Redesigning a nanobody against 3-hydroxybutyryl-CoA dehydrogenase

The target, from Geobacillus 3-hydroxybutyryl-CoA dehydrogenase: MAETIAVIGAGVMGSGIAQTAAMAGKTVHFYDVSETALQNGLASVEKSLRRFVKAGQLSEQEAEAALGRIRPATGSARRSFCASSLKPGI

The starting nanobody, numbered sequentially along its chain: DVQLQESGGGLVQAGGSLRLSCAASGSILSFYLIGWWRQAPGKEREFVARILLGKDPRLADSVKGRFTISIDSAENTLALQMNRLKPEDTAVYYCFAQGSGEYWGQGTQVTVSS

A model of the two together, with the target as the first chain:
């Protein structure tokens, strides 16, 4: 059963945490107030996953599945996450 | 909630072409990731192609050079142009999108006869 985690912040640290969790099979809710930060964070994860594929450490299919486990949250999704979707204890 | 609906599947001879479309109920450009996966009977779902917002498309090695993925923003659709189809391309093709959540269409059957 896949675990779900929340990552608050799409900077260098947040993106790295999101990638590591997604590669381990976890669903990642990936939050930032900045859409640009989310876009850049996702692009950084995608590039890093491609390096793992090139090095033979991850299959193409596994890399694309991992990327798909990262669920970015826009400003609207952030309010929805806080108000209705996120369970207590984060 | 986002609704995704595929169309354009069907039966085609090997070597032929098909164009799949995926219509979205909201703006397709609002997604961070949008693309296509496929599933043949008795097999696991397989990545085909995707577009990451603002980046060049990526296609699976097995379809690279034969398939093209694009967004038609005027029609608010994602398209998959499939050329030089092979029997091994036979599958149900699913549109998917990643934004505030993960969204999938119902699938469209593509059957390639030899």
């Amino acid at each position: 059963m896949a675990e779900t985690i929340a990552v608050i912040g799409a900077g260098v640290m947040g993106s790295g945490i999101a990638q590591t969790a997604a590669m381990a099979g976890k669903t990642v809710h990936f939050y930032d107030v900045s859409e640009t930060a989310l876009q850049n964070g996702l692009a950084s994860v995608e590039k890093s996953l491609r390096r793992f594929v090139k090095a033979g450490q991850l299959s193409e299919q596994e890399a694309e599945a991992a990327l798909g486990r990262i669920r970015p949250a826009t400003g609207s999704a952030r309010r929805s996450f806080c108000a209705s979707s996120l369970k207590p204890g984060i | 909630d986002v609704q995704l609906q595929e169309s354009g599947g069907g039966l085609v001879q090997a070597g032929g072409s098909l164009r799949l479309s995926c219509a979205a109920s909201g703006s397709i450009l609002s997604f961070y990731l949008i693309g296509w996966w496929r599933q043949a009977p008795g097999k696991e779902r397989e990545f085909v192609a995707r577009i990451l917002l603002g980046k060049d498309p990526r296609l699976a090695d097995s379809v690279k050079g034969r398939f093209t993925i694009s967004i038609d923003s005027a029609e608010n659709t994602l398209a998959l142009q499939m050329n030089r189809l092979k029997p091994e391309d036979t599958a149900v093709y699913y549109c998917f999108a990643q934004g505030s959540g993960e969204y999938w269409g119902q699938g469209t059957q593509v059957t390639v006869s030899s």

All structures and binding outcomes here are computed predictions, not measurements.

1. The nanobody first receives L33F/L52A/L59V. L33 in CDR1 rests on target L67, L52 in CDR2 lies against target L42, A43 and E46, and L59 only grazes target E60. The mutant underperforms the starting design in silico. F33 extends to target L42 and V59 changes little, but A52 keeps no steady contact. Alanine may be too short to cover the helix as leucine does.

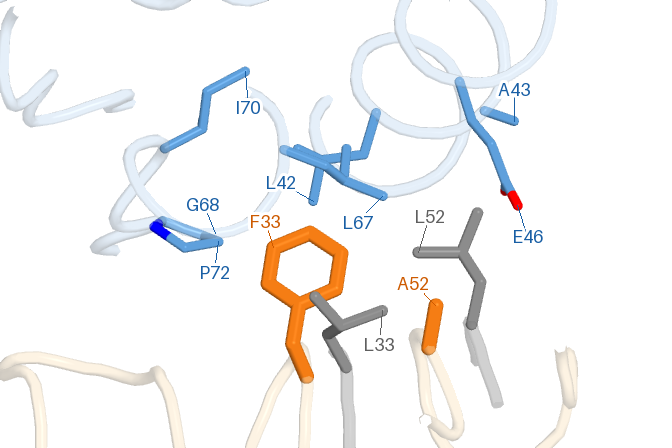
L33F and L52A near target L42, A43, E46 and L67, with old side chains gray, new ones orange and target residues blue. The close-ups each come from a single predicted structure, whose polar contacts are dashed; some don't hold up in repeat predictions, and the text doesn't count them.

2. Next comes L33Q/R58E on the starting design. L33 contacts target L67, while R58 in CDR2 forms a salt bridge with target E46 and lies against the target's own R50. Binding is predicted to diminish sharply, and the model cannot place the nanobody reliably. Putting a negative charge beside E46 is a plausible cause, though the polar Q33 may contribute.

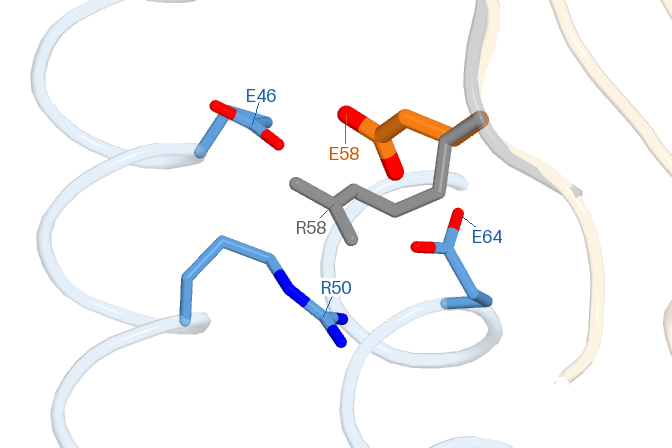
R58E, overlaid on the earlier pose, with target E46, R50 and E64.

3. R50H/R58G/Q98F replaces both CDR2 arginines and a CDR3 glutamine. Nanobody R50 pairs with target E46 and E64, R58 with E46, and Q98 hydrogen-bonds to the target backbone at G68 and I70. The mutant is far less likely to bind, by the model, and has no dependable docking position. Histidine is short and mostly neutral, glycine has no side chain, and phenylalanine's ring cannot replace an amide, so any of these could matter.

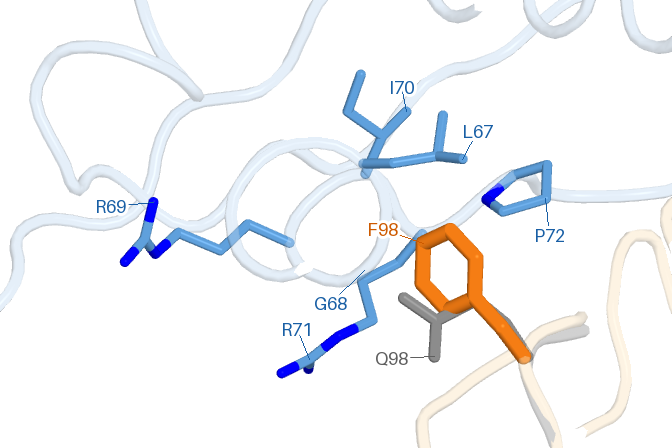
Q98F, overlaid on the earlier pose, beside target L67 through P72.

4. L53S changes a single CDR2 leucine that sits against target Q39. The substitution is predicted to be advantageous, and this mutant becomes the current lead. S53 only brushes Q39, and nanobody D56 now lies near the like-charged target E46. Neither change explains the gain, although a small polar residue may suit this spot better than a greasy one.

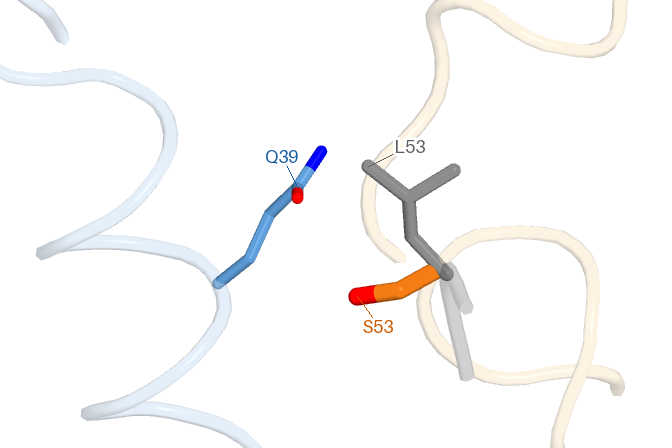
L53S next to target Q39.

5. S100A removes a hydroxyl from a CDR3 residue that just reaches target P72. It is predicted to be tolerated, with essentially no change, so the current lead stays. A100 lightly touches target R71 and P72, suggesting that the hydroxyl does little here.

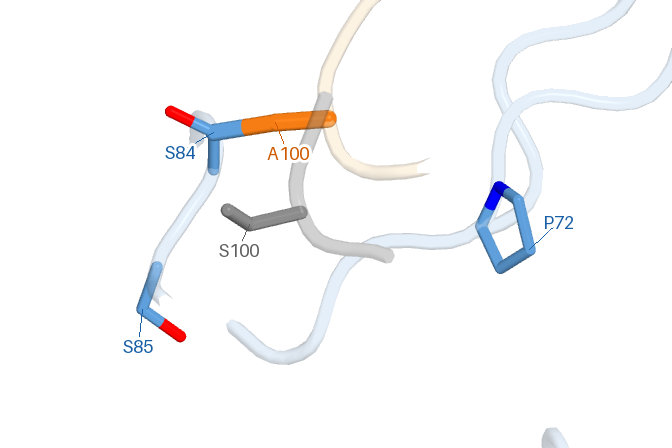
S100A with target P72, S84 and S85.

6. In R50S/R58Y/G99P, the nanobody's arginines facing target E46 and E64 are replaced, along with a CDR3 glycine that skims target P72. The combination is predicted to be severely damaging, and no trustworthy pose emerges. Serine and tyrosine can form hydrogen bonds but offer no positive charge to the glutamates. Proline may also constrain CDR3.

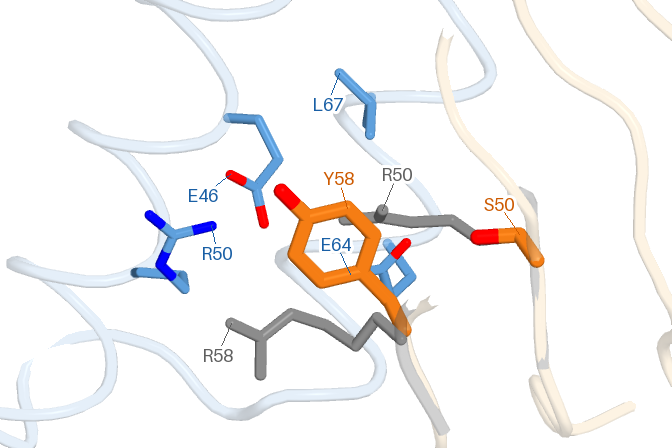
R58Y and R50S, overlaid on the earlier pose, with target E46, R50, E64 and L67.

7. R50Y/F96G/G99E leaves R58 in place. Nanobody R50 bridges target E46 and E64, while F96 and G99 in CDR3 make glancing contact with target G68 and P72, respectively. This mutant greatly underperforms the current lead in silico, and its placement is uncertain. The lost salt bridges are a likely factor, but removing F96's ring could also unsettle the loop.

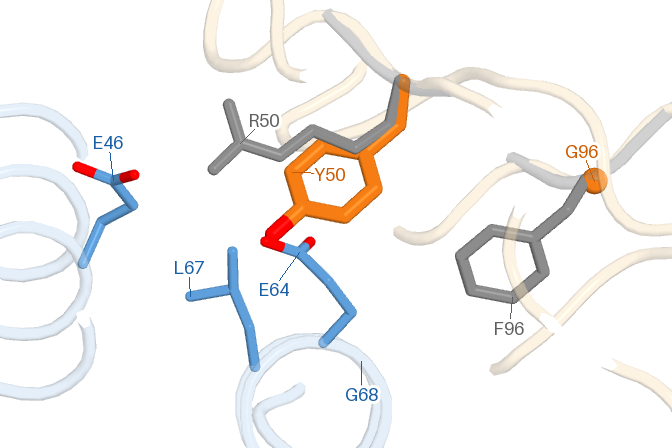
R50Y and F96G, overlaid on the earlier pose, with target E46, E64, L67 and G68.

8. Y32D/R58H/G99T spans all three CDRs. Y32 hydrogen-bonds to target E35 and nestles among L38, Q39, L42 and P72, R58 pairs with target E46, and G99 is marginal. Binding becomes much less likely, by the model, which settles on no convincing complex. Aspartate would probably leave a hydrophobic patch uncovered and repel E35, while histidine is a poor substitute for arginine's charge.

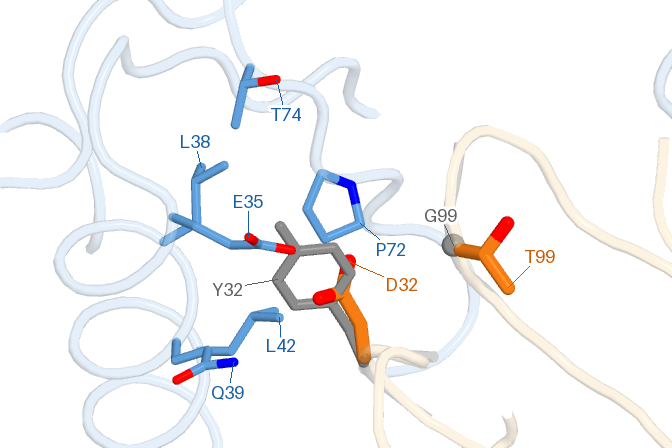
Y32D and G99T, overlaid on the earlier pose, with target E35, L38, Q39, L42, P72 and T74.

9. L33F/R50H/S53Q alters the nanobody residues lying on target L67, pairing with E46 and E64, and grazing Q39, respectively. It is predicted to diminish binding steeply, with no reliable pose. Every mutant lacking nanobody R50 so far has ended this way, which points to that arginine without separating it from the accompanying substitutions.

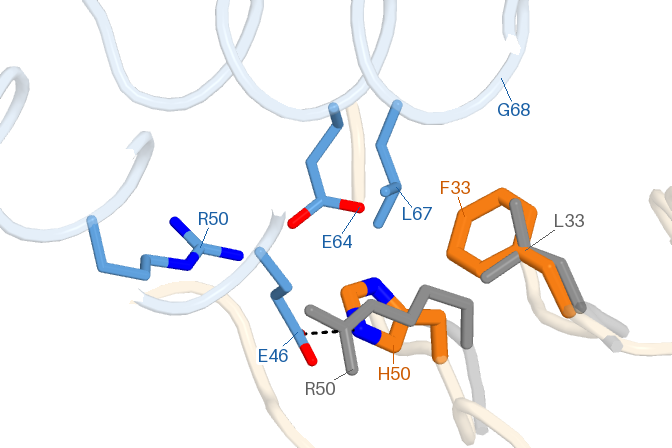
R50H and L33F with target E46, R50, E64, L67 and G68.

10. D56N/Q98N/G99S comes next. D56 in CDR2 sits near target E46, Q98 hydrogen-bonds to the backbone of target G68 and leans on I70 and R71, and G99 skims target P72. The set is predicted to boost binding and becomes the current lead. N56 touches E46 lightly, N98 bonds to the backbone of both G68 and I70, and S99 brushes R71 and P72. Relief of charge repulsion and a better-placed amide are both reasonable explanations.

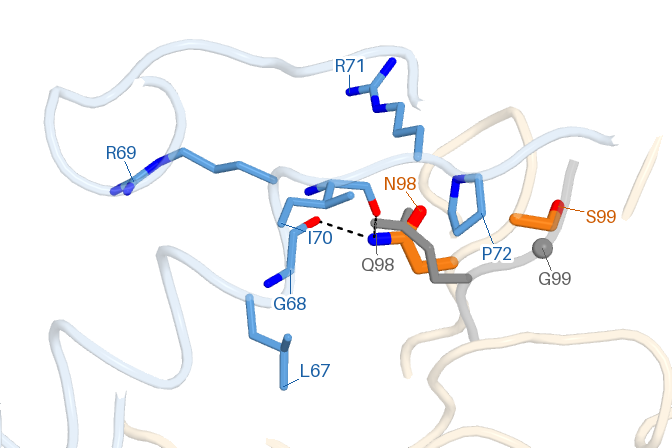
Q98N and G99S along target L67 through P72.

11. I34V/S100A/E102W involves a CDR1 residue with no steady target contact, the peripheral S100, and a CDR3 glutamate salt-bridged to target R71. The mutant outperforms the current lead in silico, and all three substitutions carry forward. W102 lies against target G68 and R71, V34 stays off the interface, and A100 grazes target P72. N98 loses its bond to G68. A broad ring could fit well over glycine and alongside arginine, but its contribution is not isolated.

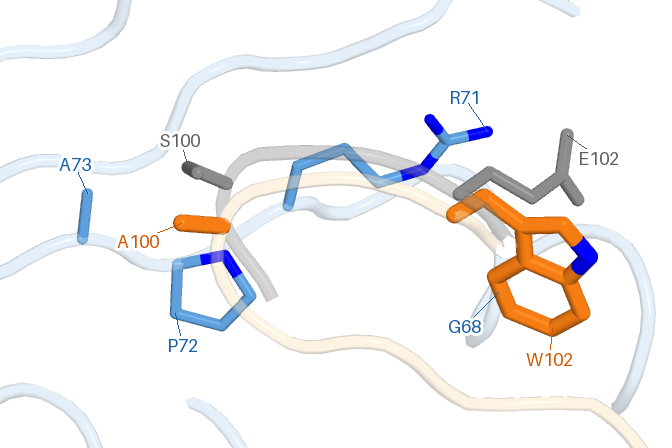
E102W and S100A with target G68, R71, P72 and A73.

12. S53A/R58G/W102K changes the light touch on target Q39, the arginine paired with E46, and the ring over G68 and R71. The mutant is far less likely to bind, by the model. A53 still grazes Q39, but G58 has no lasting contact. K102 lies against target R71 and I90 and bonds to the I90 backbone, while N98 regains its G68 bond. These additions apparently cannot offset the lost salt bridge, and lysine beside R71 may add repulsion.

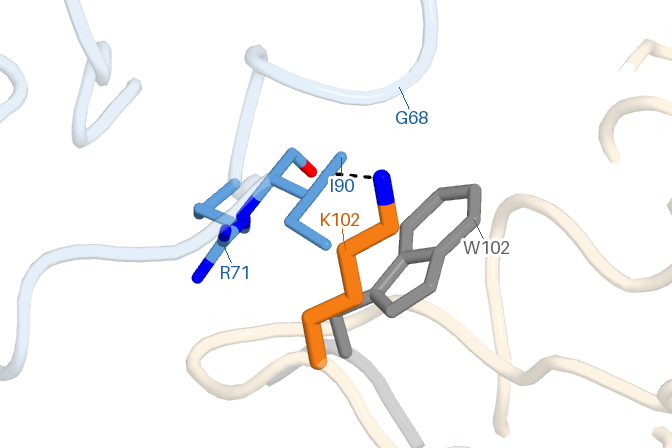
W102K with target G68, R71 and I90.

13. R58Y is now tested alone, replacing the arginine that pairs with target E46 despite the nearby positive charge of target R50. It is predicted to be highly damaging. Y58 packs against and hydrogen-bonds to target R50 and E60, but the E46 salt bridge is gone. This isolates position 58 and suggests that charge pairing there is worth more than the new neutral contacts.

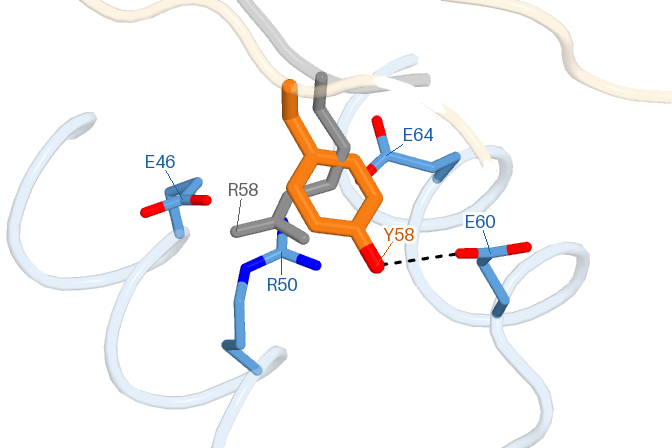
R58Y among target E46, R50, E60 and E64.

14. V34T/W102E changes a residue away from the interface and the tryptophan on target G68 and R71. The pair is predicted to be tolerated, about level with the current lead, which is retained. T34 makes no steady contact and E102 restores the R71 salt bridge. N98 bonds to target G68 again, and A100 gains a backbone hydrogen bond with target P72. Position 102 thus seems to accept either a ring or a glutamate, so tryptophan alone may not explain mutant 11.

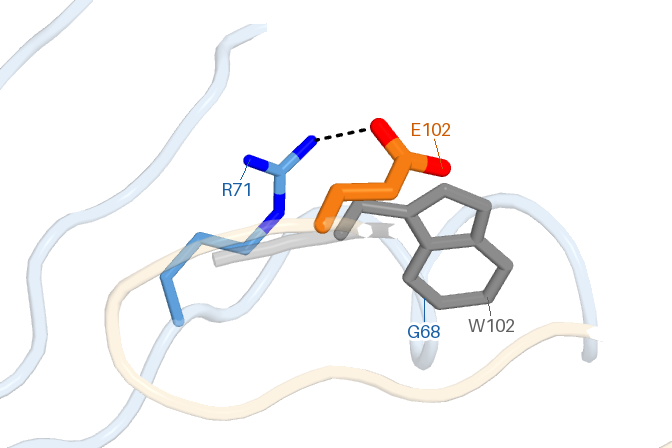
W102E with target G68 and R71.

15. L33S/P57I replaces the leucine resting on target L67 and a CDR2 proline with no regular target contact. The mutant is more likely to bind, by the model, and takes over as the current lead. Neither S33 nor I57 touches the target consistently, so their contacts do not explain the result. Removing proline may let CDR2 settle differently, and the neighboring N56 hydrogen-bonds to target E46 in this design.

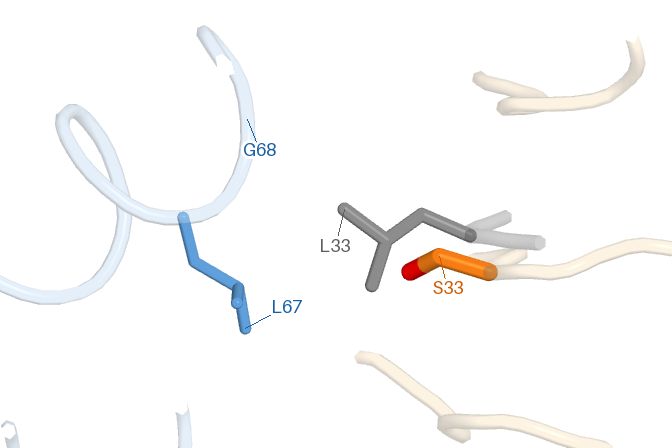
L33S near target L67 and G68.

16. In S53Q/N56R/W102D, the outgoing residues graze target Q39, hydrogen-bond to E46, and cover G68 and R71, respectively. The mutant underperforms in silico by a wide margin. Q53 bonds to the Q39 backbone, R56 forms a salt bridge with E46, and D102 forms one with R71. However, nanobody R58 loses its E46 salt bridge and Y32 no longer packs against target E35. The new arginine may displace R58, trading away a more valuable pairing.

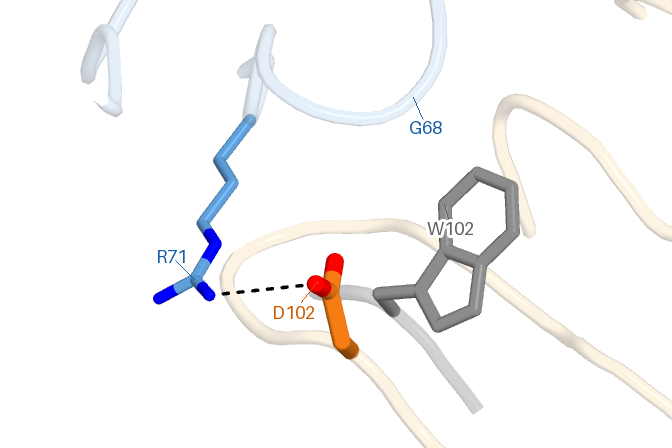
W102D with target G68 and R71.

17. N56T/N98Q/A100S replaces the asparagines bonded to target E46 and the I70 backbone, plus the alanine skimming target P72. It is predicted to diminish binding greatly. T56 only brushes E46, Q98 bonds to the target backbone at L67 and I70 and contacts P72, and S100 stays peripheral. Since serine and alanine performed alike at 100 earlier, the lost E46 bond or the longer amide at 98 is the likelier cause.

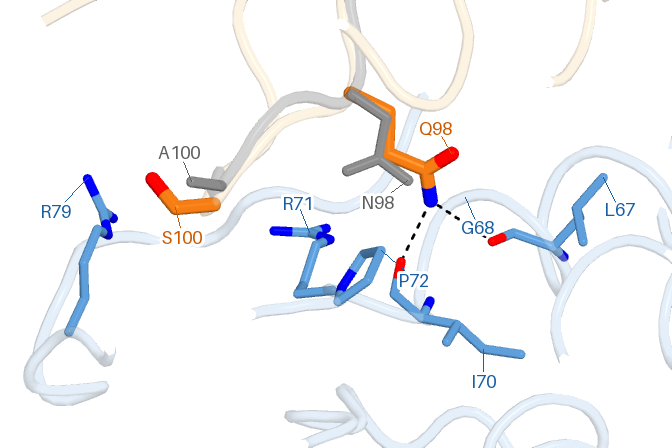
N98Q and A100S with target L67, G68, I70, R71, P72 and R79.

18. S33R/N98H changes a serine with no steady contact and the asparagine bonded to the target's I70 backbone. The pair is predicted to be strongly damaging. R33 forms a salt bridge and a backbone hydrogen bond with target E64 and touches L67, while H98 keeps the I70 bond and rests on G68. Meanwhile, Y32 loses target L38, N56 loses its E46 bond, and W102 loses R71. The bulkier residues may push the nanobody out of its favored position.

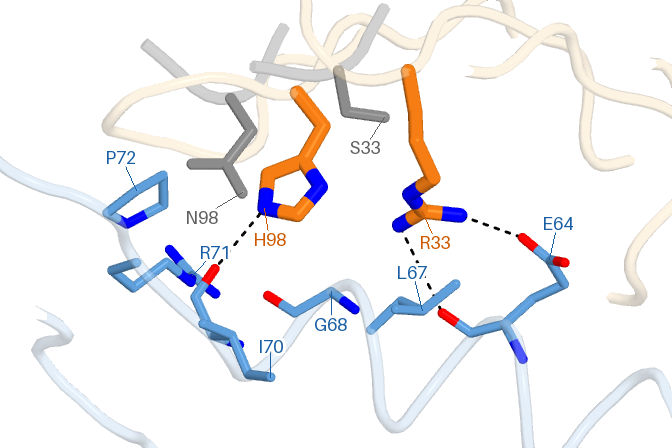
N98H and S33R with target E64, L67, G68, I70, R71 and P72.

The best design overall is mutant 15, which carries L33S/I34V/L53S/D56N/P57I/Q98N/G99S/S100A/E102W. It far outperforms the starting nanobody in silico, and its interface is modelled with confidence.

Its sequence is: DVQLQESGGGLVQAGGSLRLSCAASGSILSFYSVGWWRQAPGKEREFVARILSGKNIRLADSVKGRFTISIDSAENTLALQMNRLKPEDTAVYYCFANSAGWYWGQGTQVTVSS

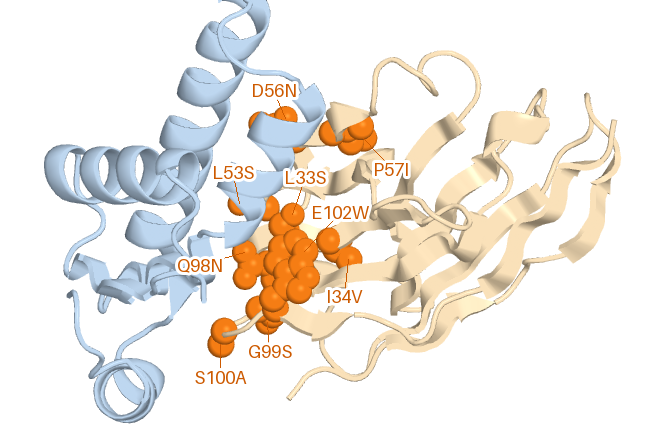
The final complex, with the target pale blue, the nanobody pale orange and side chains that differ from the start as orange spheres.

For this target, the predictions favor positive charge facing E46 and E64, supplied by nanobody R50 and R58. The evidence is clearest for R58, since R50 was only changed alongside other residues. A neutral asparagine at 56 suits the same patch by hydrogen-bonding to E46.

Around that center, the favored design keeps aromatic Y32 on target E35, L38, Q39, L42 and P72, hydrophobic L52 against target E46, and a short amide at 98 bonded to the target's I70 backbone. Tryptophan or glutamate at 102 can meet target R71, and small serines are favored at 33 and 53. Framework residues W37, F47 and D61 contact the target between E60 and A65, but were never varied.

The predictions argue against replacing either CDR2 arginine, putting an acid at 32, or crowding positions 33, 56 and 98 with larger side chains, though most of these warnings come from combined substitutions. New salt bridges and hydrogen bonds are not predicted to help when they come at the expense of the established contacts with target E46.